A minibinder against a ricin B lectin domain-containing protein

The binder covers a patch of strands and loops where aromatic rings, prolines and aliphatic side chains mingle with a few charged groups. The patch belongs to a ricin B lectin domain-containing protein from Rhizophagus clarus, and the binder is a 64-residue helical protein that lays its first helix across it. Every structure and outcome here comes from computation, and none has been measured.

Target sequence: MKFNFLLLLLTSLIAVTLSQQRLDTSKIQSYSNGLFWTSVGGVRLVLKGVDWRFTYYNESSVLISPSEISPPGNYVQYNGPEKQLSIVNITNTVDFPPQVLWEIRPSPLKIYPPLFYICIKFDPSMCATAVETGIVIANSVNDERQFWIFDKS

Starting binder: MKKEELTEEEKQYALDYLYVFYILYKPGGYSLEEIIKKAGNSEPLKDYPDAEFLKKIFKEKFLN

Predicted starting complex, target first:
């Protein structure tokens, strides 16, 4: 099969154009171990993550959704202390349960890249924590496993 | 007291920080100006240039 440089150039241009159109999603990367959030097989950490969408709900809460695999209405849910996160489908959006409401705030560390906590809204001392390839919610105690990087796709 | 110039490292930090605020607040209907002010008033950027400068570099990097 002959190699076609024009096809490679066209493919590269398309990728750049698509990348520039996605300013409302990001990957979520663990600062402590470099792994990424995925929604495949549960909310957990993998080498190649997926894109996430954030929807600001009221003045103080964020909904977190996988951008690629679901219609509107799929959200990351808190399931209790030290338990894995899950994706739930909520079709009635009049009132969101508190378990799908998050607060994203900067860490106190001013180092590159910018680091953030991802915490449950109704108890912001409880934050997403990398534990090997899992993500659990635990008390925030200035722990590198609780620092997250929002990467552009 | 605000910085008047940024090193390339500081500029990259500010841009990536502003990006996070943009993805969080833009869907809620906040204007770019409001988003830039929110980020610029937060602790990590409190010593950085004012909102007009931050908006300029953000637009150049991400929005044209």
């Amino acid at each position: 099969m002959k190699f076609n440089f024009l096809l490679l150039l066209l493919t590269s241009l398309i990728a750049v154009t698509l990348s520039q159109q996605r300013l409302d999603t990001s990957k979520i990367q663990s600062y402590s171990n470099g792994l990424f959030w995925t929604s495949v097989g549960g909310v957990r950490l993998v080498l190649k993550g997926v894109d996430w969408r954030f929807t600001y709900y009221n003045e103080s809460s964020v909904l977190i959704s996988p951008s690629e695999i679901s219609p509107p209405g799929n959200y990351v849910q808190y399931n209790g202390p030290e338990k894995q996160l899950s994706i739930v489908n909520i079709t009635n959006t009049v009132d969101f349960p508190p378990q799908v409401l998050w607060e994203i705030r900067p860490s106190p560390l001013k180092i590159y890249p910018p680091l953030f906590y991802i915490c449950i809204k109704f108890d912001p001392s409880m934050c997403a924590t990398a534990v090997e390839t899992g993500i659990v919610i635990a008390n925030s105690v200035n722990d590198e496993r609780q620092f997250w990087i929002f990467d552009k796709s | 007291m605000k910085k008047e110039e940024l090193t390339e490292e500081e500029k990259q930090y500010a841009l990536d920080y502003l990006y996070v605020f943009y993805i969080l607040y833009k869907p809620g209907g906040y204007s770019l100006e409001e988003i830039i002010k929110k980020a610029g008033n937060s602790e990590p950027l409190k010593d950085y240039p004012d909102a007009e400068f931050l908006k300029k570099i953000f637009k150049e990097k991400f929005l044209n």

Each round mutates the best design so far, the incumbent, and is compared with it.

What do p.Gln12Tyr and p.Asp16Asn together do to the interaction? They are predicted to loosen it greatly. In the first helix, binder Gln12 rests against target Tyr112, while Asp16 hydrogen-bonds to that tyrosine, touches target Pro114 and forms a salt bridge with target Lys152. The variant cannot be placed reliably. Losing the charge may matter, but the mutations cannot be judged separately.

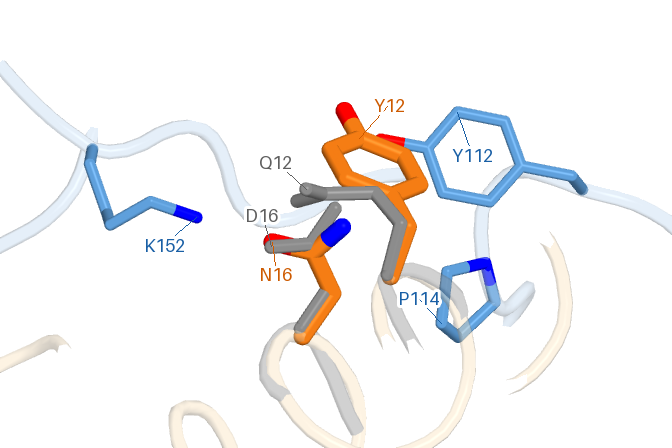
Mutations p.Gln12Tyr and p.Asp16Asn on the earlier pose, old side chains gray and new ones orange, with target Tyr112, Pro114 and Lys152 in blue. In every panel, a dashed line is a polar contact in that particular model; the text follows the consensus of the predictions, so the two can differ.

Up, down or flat: where does binding go after p.Leu18Gly? Far down, in the prediction. Binder Leu18 has no consistent contact with the target, yet the variant finds no convincing pose. Flexible glycine probably weakens the first helix or its packing within the binder.

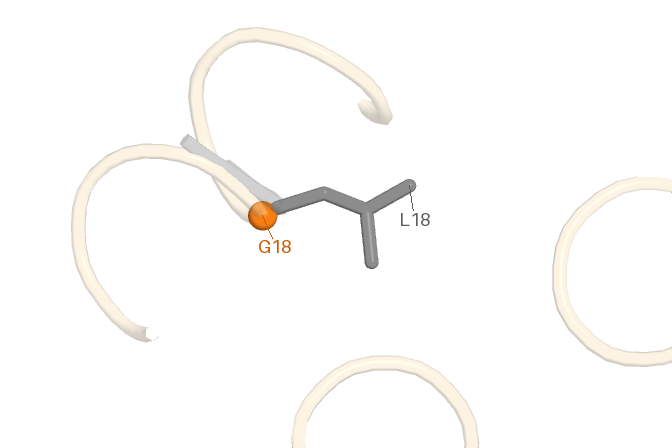
Mutation p.Leu18Gly on the earlier pose, with no target residue close enough to draw.

Is pairing p.Ile23Arg with p.Tyr30Arg deleterious? Yes, severely so in the model. Binder Ile23 lies against target Asp24 and Phe54, and binder Tyr30, in a loop, against target Tyr56. With the arginines, no dependable complex emerges. Charges may suit this aromatic stretch poorly, though either mutation could be responsible.

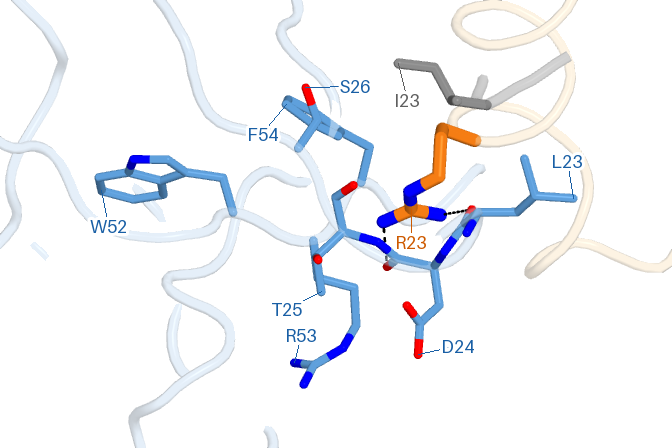
Mutation p.Ile23Arg near target Asp24, Trp52, Arg53 and Phe54.

Does p.Gly28Ala leave binding increased, decreased or unchanged? Predicted binding is sharply decreased. Binder Gly28, at the end of the first helix, only grazes target Tyr56, and with alanine the pose becomes uncertain. Perhaps there is no room for a methyl group, or the backbone needs a turn that glycine makes most easily.

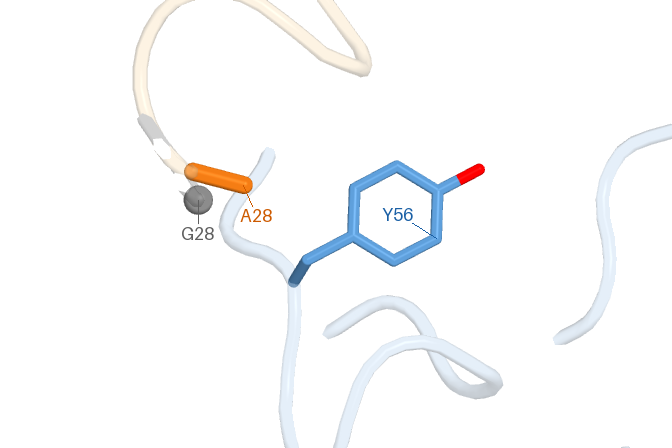
Mutation p.Gly28Ala beside target Tyr56.

What does p.Tyr30Phe do to the interaction? It tightens the modelled interaction, and this variant becomes the incumbent. The binder's ring sits against target Tyr56 with or without its hydroxyl, while binder Tyr19 loses touch with target Ser26. The contacts do not explain the gain, though a less polar ring may be easier to bury.

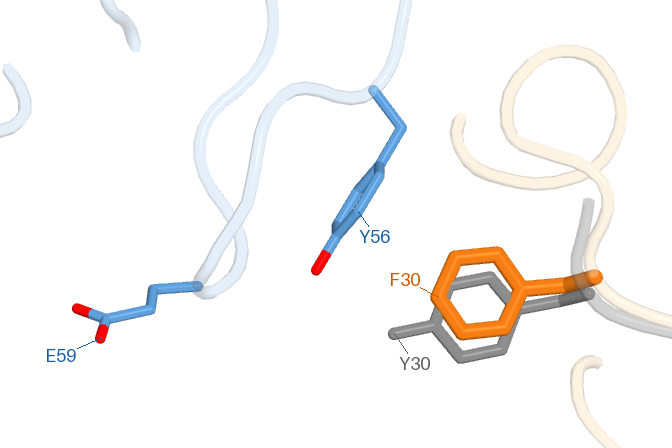
Mutation p.Tyr30Phe with target Tyr56 and Glu59.

After p.Pro44Ile, is binding up, down or flat? Down, by the computed estimate. Binder Pro44, in a loop, nestles against target Pro106. Isoleucine meets target Lys110 instead, and binder Phe21 picks up target Phe116. These contacts apparently do not make up for proline's fit or the stiffness it lends the loop.

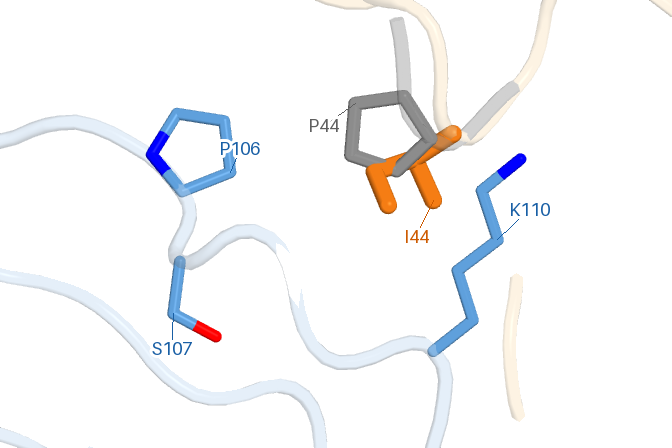
Mutation p.Pro44Ile with target Pro106, Ser107 and Lys110.

Does p.Tyr17Leu harm binding? Yes, it is predicted to be deleterious. Binder Tyr17 spans target Pro106, Pro114 and Phe116, whereas leucine reaches only the latter two. Binder Phe21 gains Pro106 and Phe116, but binder Ile23 loses target Phe150. A broad ring seems to fill this hydrophobic site better than a smaller, branched chain.

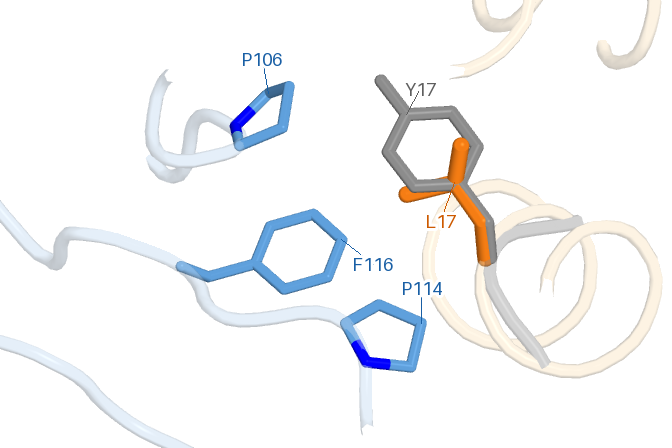
Mutation p.Tyr17Leu with target Pro106, Pro114 and Phe116.

How should we classify binding after p.Asp16Trp: increased, decreased or unchanged? Greatly decreased, the model says. Tryptophan still touches target Tyr112 and Pro114, adds Pro113, Ile149, Phe150 and Asp151, and hydrogen-bonds to the Phe150 backbone. However, it gives up aspartate's hydrogen bond to Tyr112 and its negative charge. More contact need not mean a better fit, and this site appears to prefer a small acid.

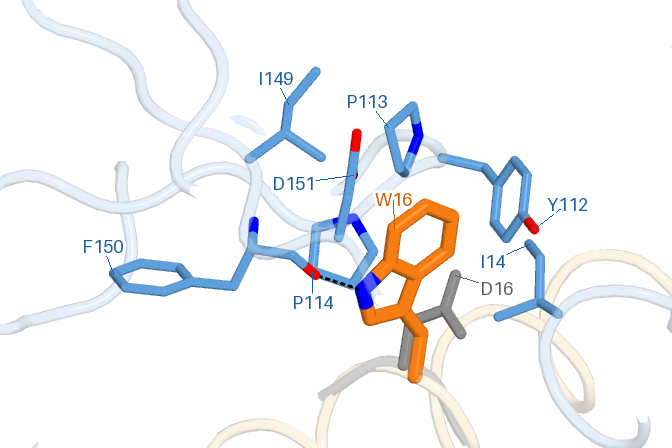
Mutation p.Asp16Trp, the old binder overlaid on the new pose, with target Tyr112, Pro114, Phe150 and Asp151.

What happens to the interaction with p.Tyr17Lys? It is expected to loosen drastically. The binder loses the ring that covers target Pro106, Pro114 and Phe116, and no trustworthy pose remains. Burying a positive charge among those nonpolar residues is probably costly.

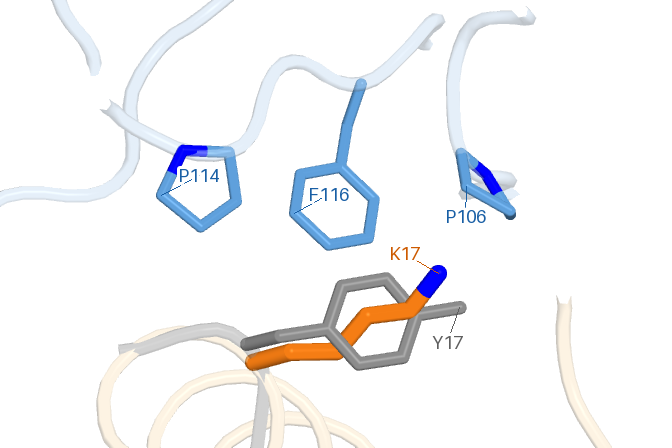
Mutation p.Tyr17Lys on the earlier pose, with target Pro106, Pro114 and Phe116.

Up, down or flat for p.Gly28Trp? Predicted binding goes steeply down. A large ring might seem a natural partner for target Tyr56, which the binder's glycine just brushes, but the variant has no settled placement. Alanine fares similarly, suggesting that this position tolerates side chains poorly.

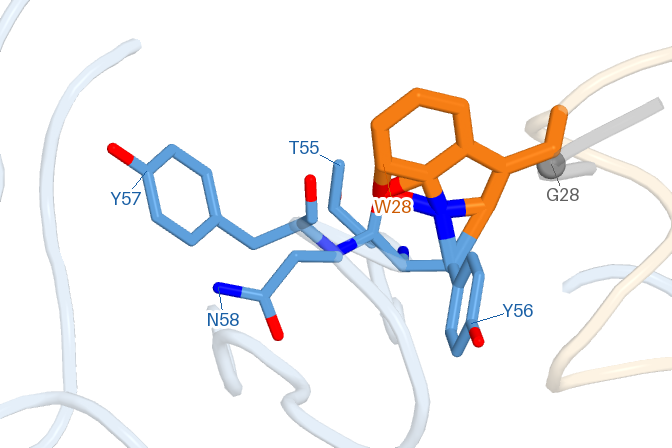
Mutation p.Gly28Trp with target Thr55, Tyr56, Tyr57 and Asn58.

Is p.Tyr19Phe deleterious? No, it is predicted to be advantageous, and it joins p.Tyr30Phe in the incumbent. Binder Tyr19 hydrogen-bonds to the backbone of target Thr25 and leans on target Lys152. Phenylalanine forfeits that bond, keeps Lys152 and adds target Leu23 and Ser26. Without its hydroxyl, the ring may settle more snugly.

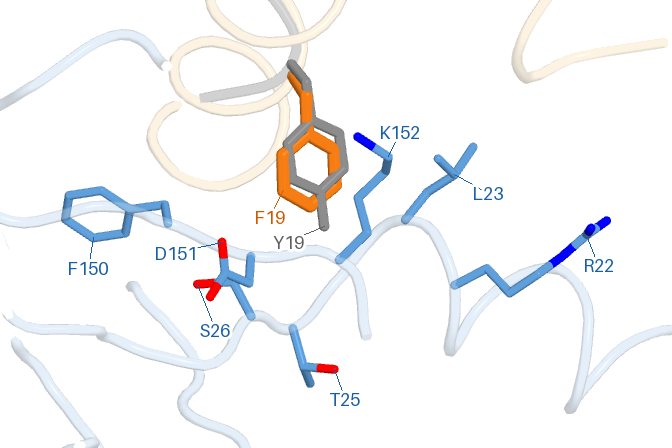
Mutation p.Tyr19Phe with target Leu23, Thr25, Ser26 and Lys152.

Is binding increased, decreased or unchanged by p.Tyr13Phe? Essentially unchanged in the prediction, so the incumbent stays. Either ring on the binder's first helix contacts target Ile111, Tyr112 and Pro114. The hydroxyl seems to contribute little here.

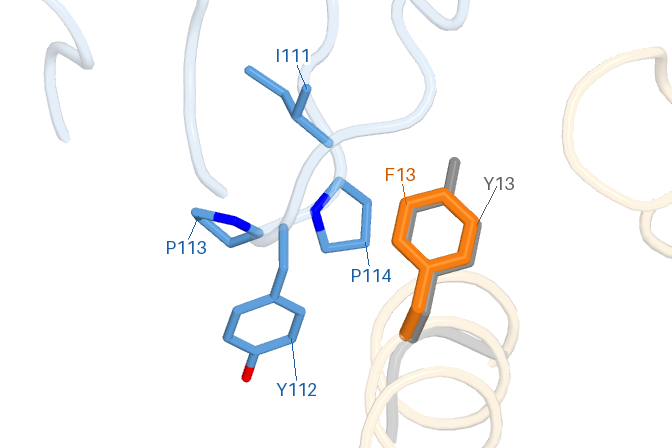
Mutation p.Tyr13Phe with target Ile111, Tyr112, Pro113 and Pro114.

What does p.Leu63Pro do to the interaction? It loosens the computed interaction considerably. Binder Leu63, in the third helix, touches target Leu23, and proline does not sustain that contact. Lacking a backbone amide hydrogen, proline may also distort the end of the helix.

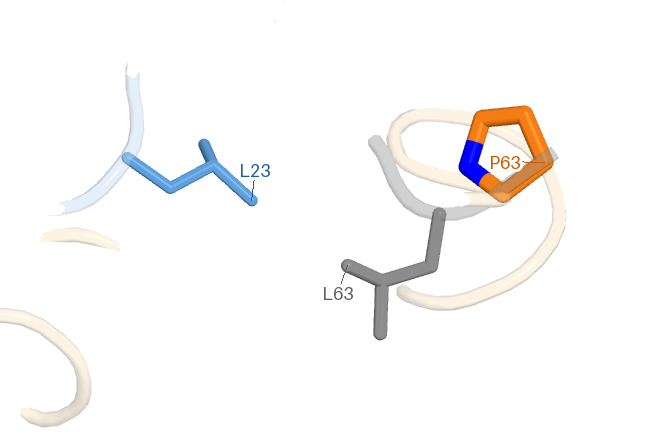
Mutation p.Leu63Pro beside target Leu23.

Do p.Ile36Thr and p.Lys61Glu send binding up, down or nowhere? Up, according to the model, and both enter the incumbent. These binder positions, in the second and third helices, make no lasting contact with the target before or after. The contacts therefore offer no explanation, and neither mutation can claim the credit alone.

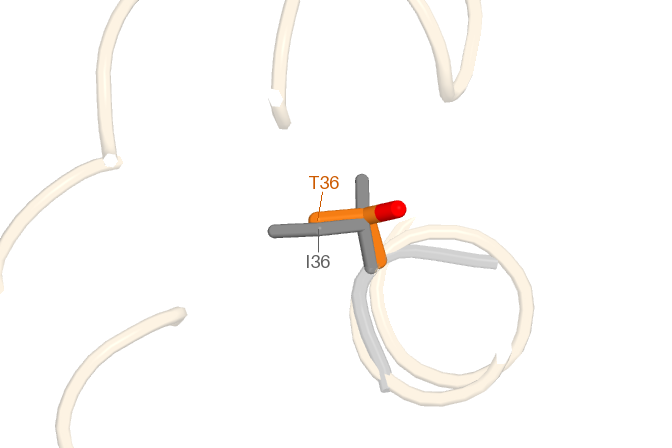
Mutation p.Ile36Thr, with no target residue close enough to draw.

Is combining p.Tyr13Arg with p.Asp16Gly deleterious? Yes, the prediction is heavily against it. The binder loses the ring against target Ile111, Tyr112 and Pro114, along with the acid that engages target Tyr112 and Lys152, and its position becomes unclear. Glycine may also soften the helix, but the effects cannot be separated.

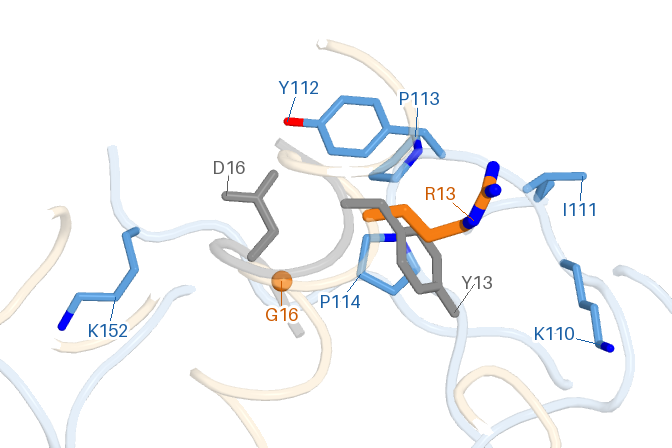
Mutations p.Tyr13Arg and p.Asp16Gly with target Ile111, Tyr112, Pro114 and Lys152.

Increased, decreased or unchanged: what follows p.Tyr17Glu? Modelled binding is strongly decreased. With glutamate replacing the binder's ring against target Pro106, Pro114 and Phe116, no credible pose appears. Charges of both signs cost more than leucine does, as would fit a site that wants nonpolar bulk.

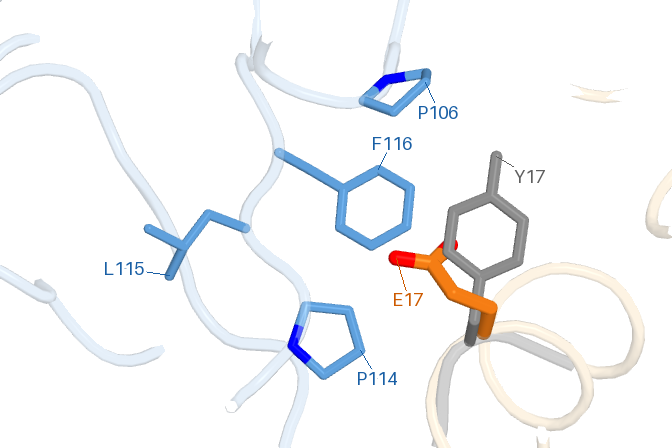
Mutation p.Tyr17Glu on the earlier pose, with target Pro106, Pro114 and Phe116.

What do p.Tyr13Phe and p.Ser42Gln together do to the interaction? They are predicted to loosen it. Binder Phe13 keeps tyrosine's partners and adds target Lys110. In the binder's loop, Gln42 skims target Pro106, where serine has no regular contact. Binder Pro44 trades Pro106 for Lys110, Asp47 forms a salt bridge with that lysine, and Phe21 gains target Phe116. Since p.Tyr13Phe alone is neutral in an earlier incumbent, suspicion falls on p.Ser42Gln and the shifted loop, though that mutation is never tried alone.

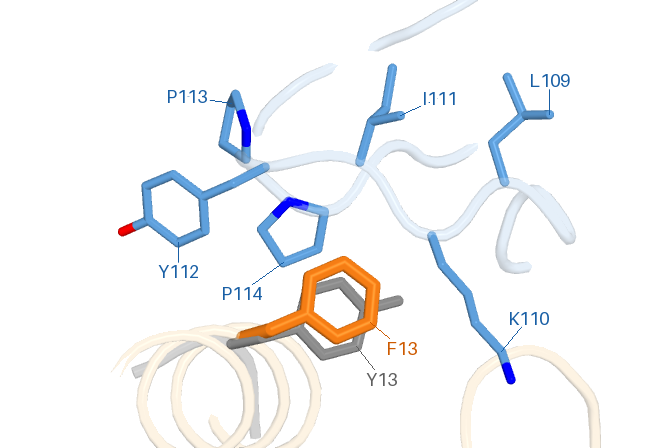
Mutation p.Tyr13Phe with target Lys110, Ile111, Tyr112 and Pro114.

The best design overall carries p.Tyr19Phe, p.Tyr30Phe, p.Ile36Thr and p.Lys61Glu. It is predicted to bind far better than the starting design, with a confidently modelled interface.

Final binder: MKKEELTEEEKQYALDYLFVFYILYKPGGFSLEEITKKAGNSEPLKDYPDAEFLKKIFKEEFLN

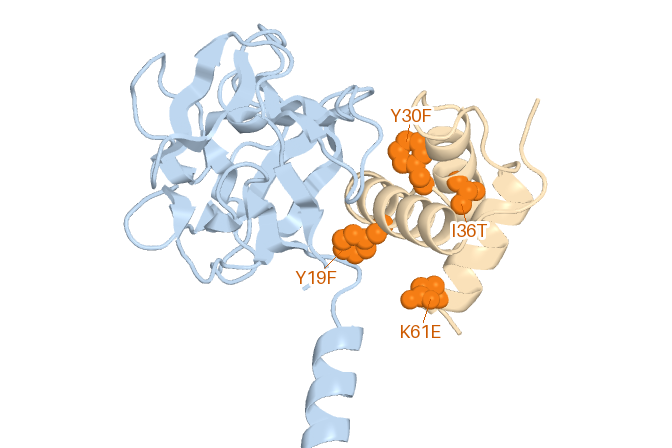
The final complex, target pale blue and binder pale orange, with side chains that differ from the start as orange spheres.

So what does this target want? The predictions favor a first helix with an aromatic ring at binder position 17 over target Pro106, Pro114 and Phe116, tyrosine or phenylalanine at 13, and aspartate at 16 beside target Tyr112 and Lys152. Binder Val20, Ile23 and Leu24 extend the nonpolar face over target Phe116, Phe150, Phe54 and Ile104, though none is tested alone. Phenylalanine is preferred to tyrosine at binder position 19, against target Leu23, and at 30, against target Tyr56. Binder Gly28 and Pro44 are best kept, and Thr36 and Glu61 are favored as a pair.

The predictions argue against a charge at binder position 17, tryptophan at 16, side chains at 28, and helix breakers such as glycine at 18 or proline at 63.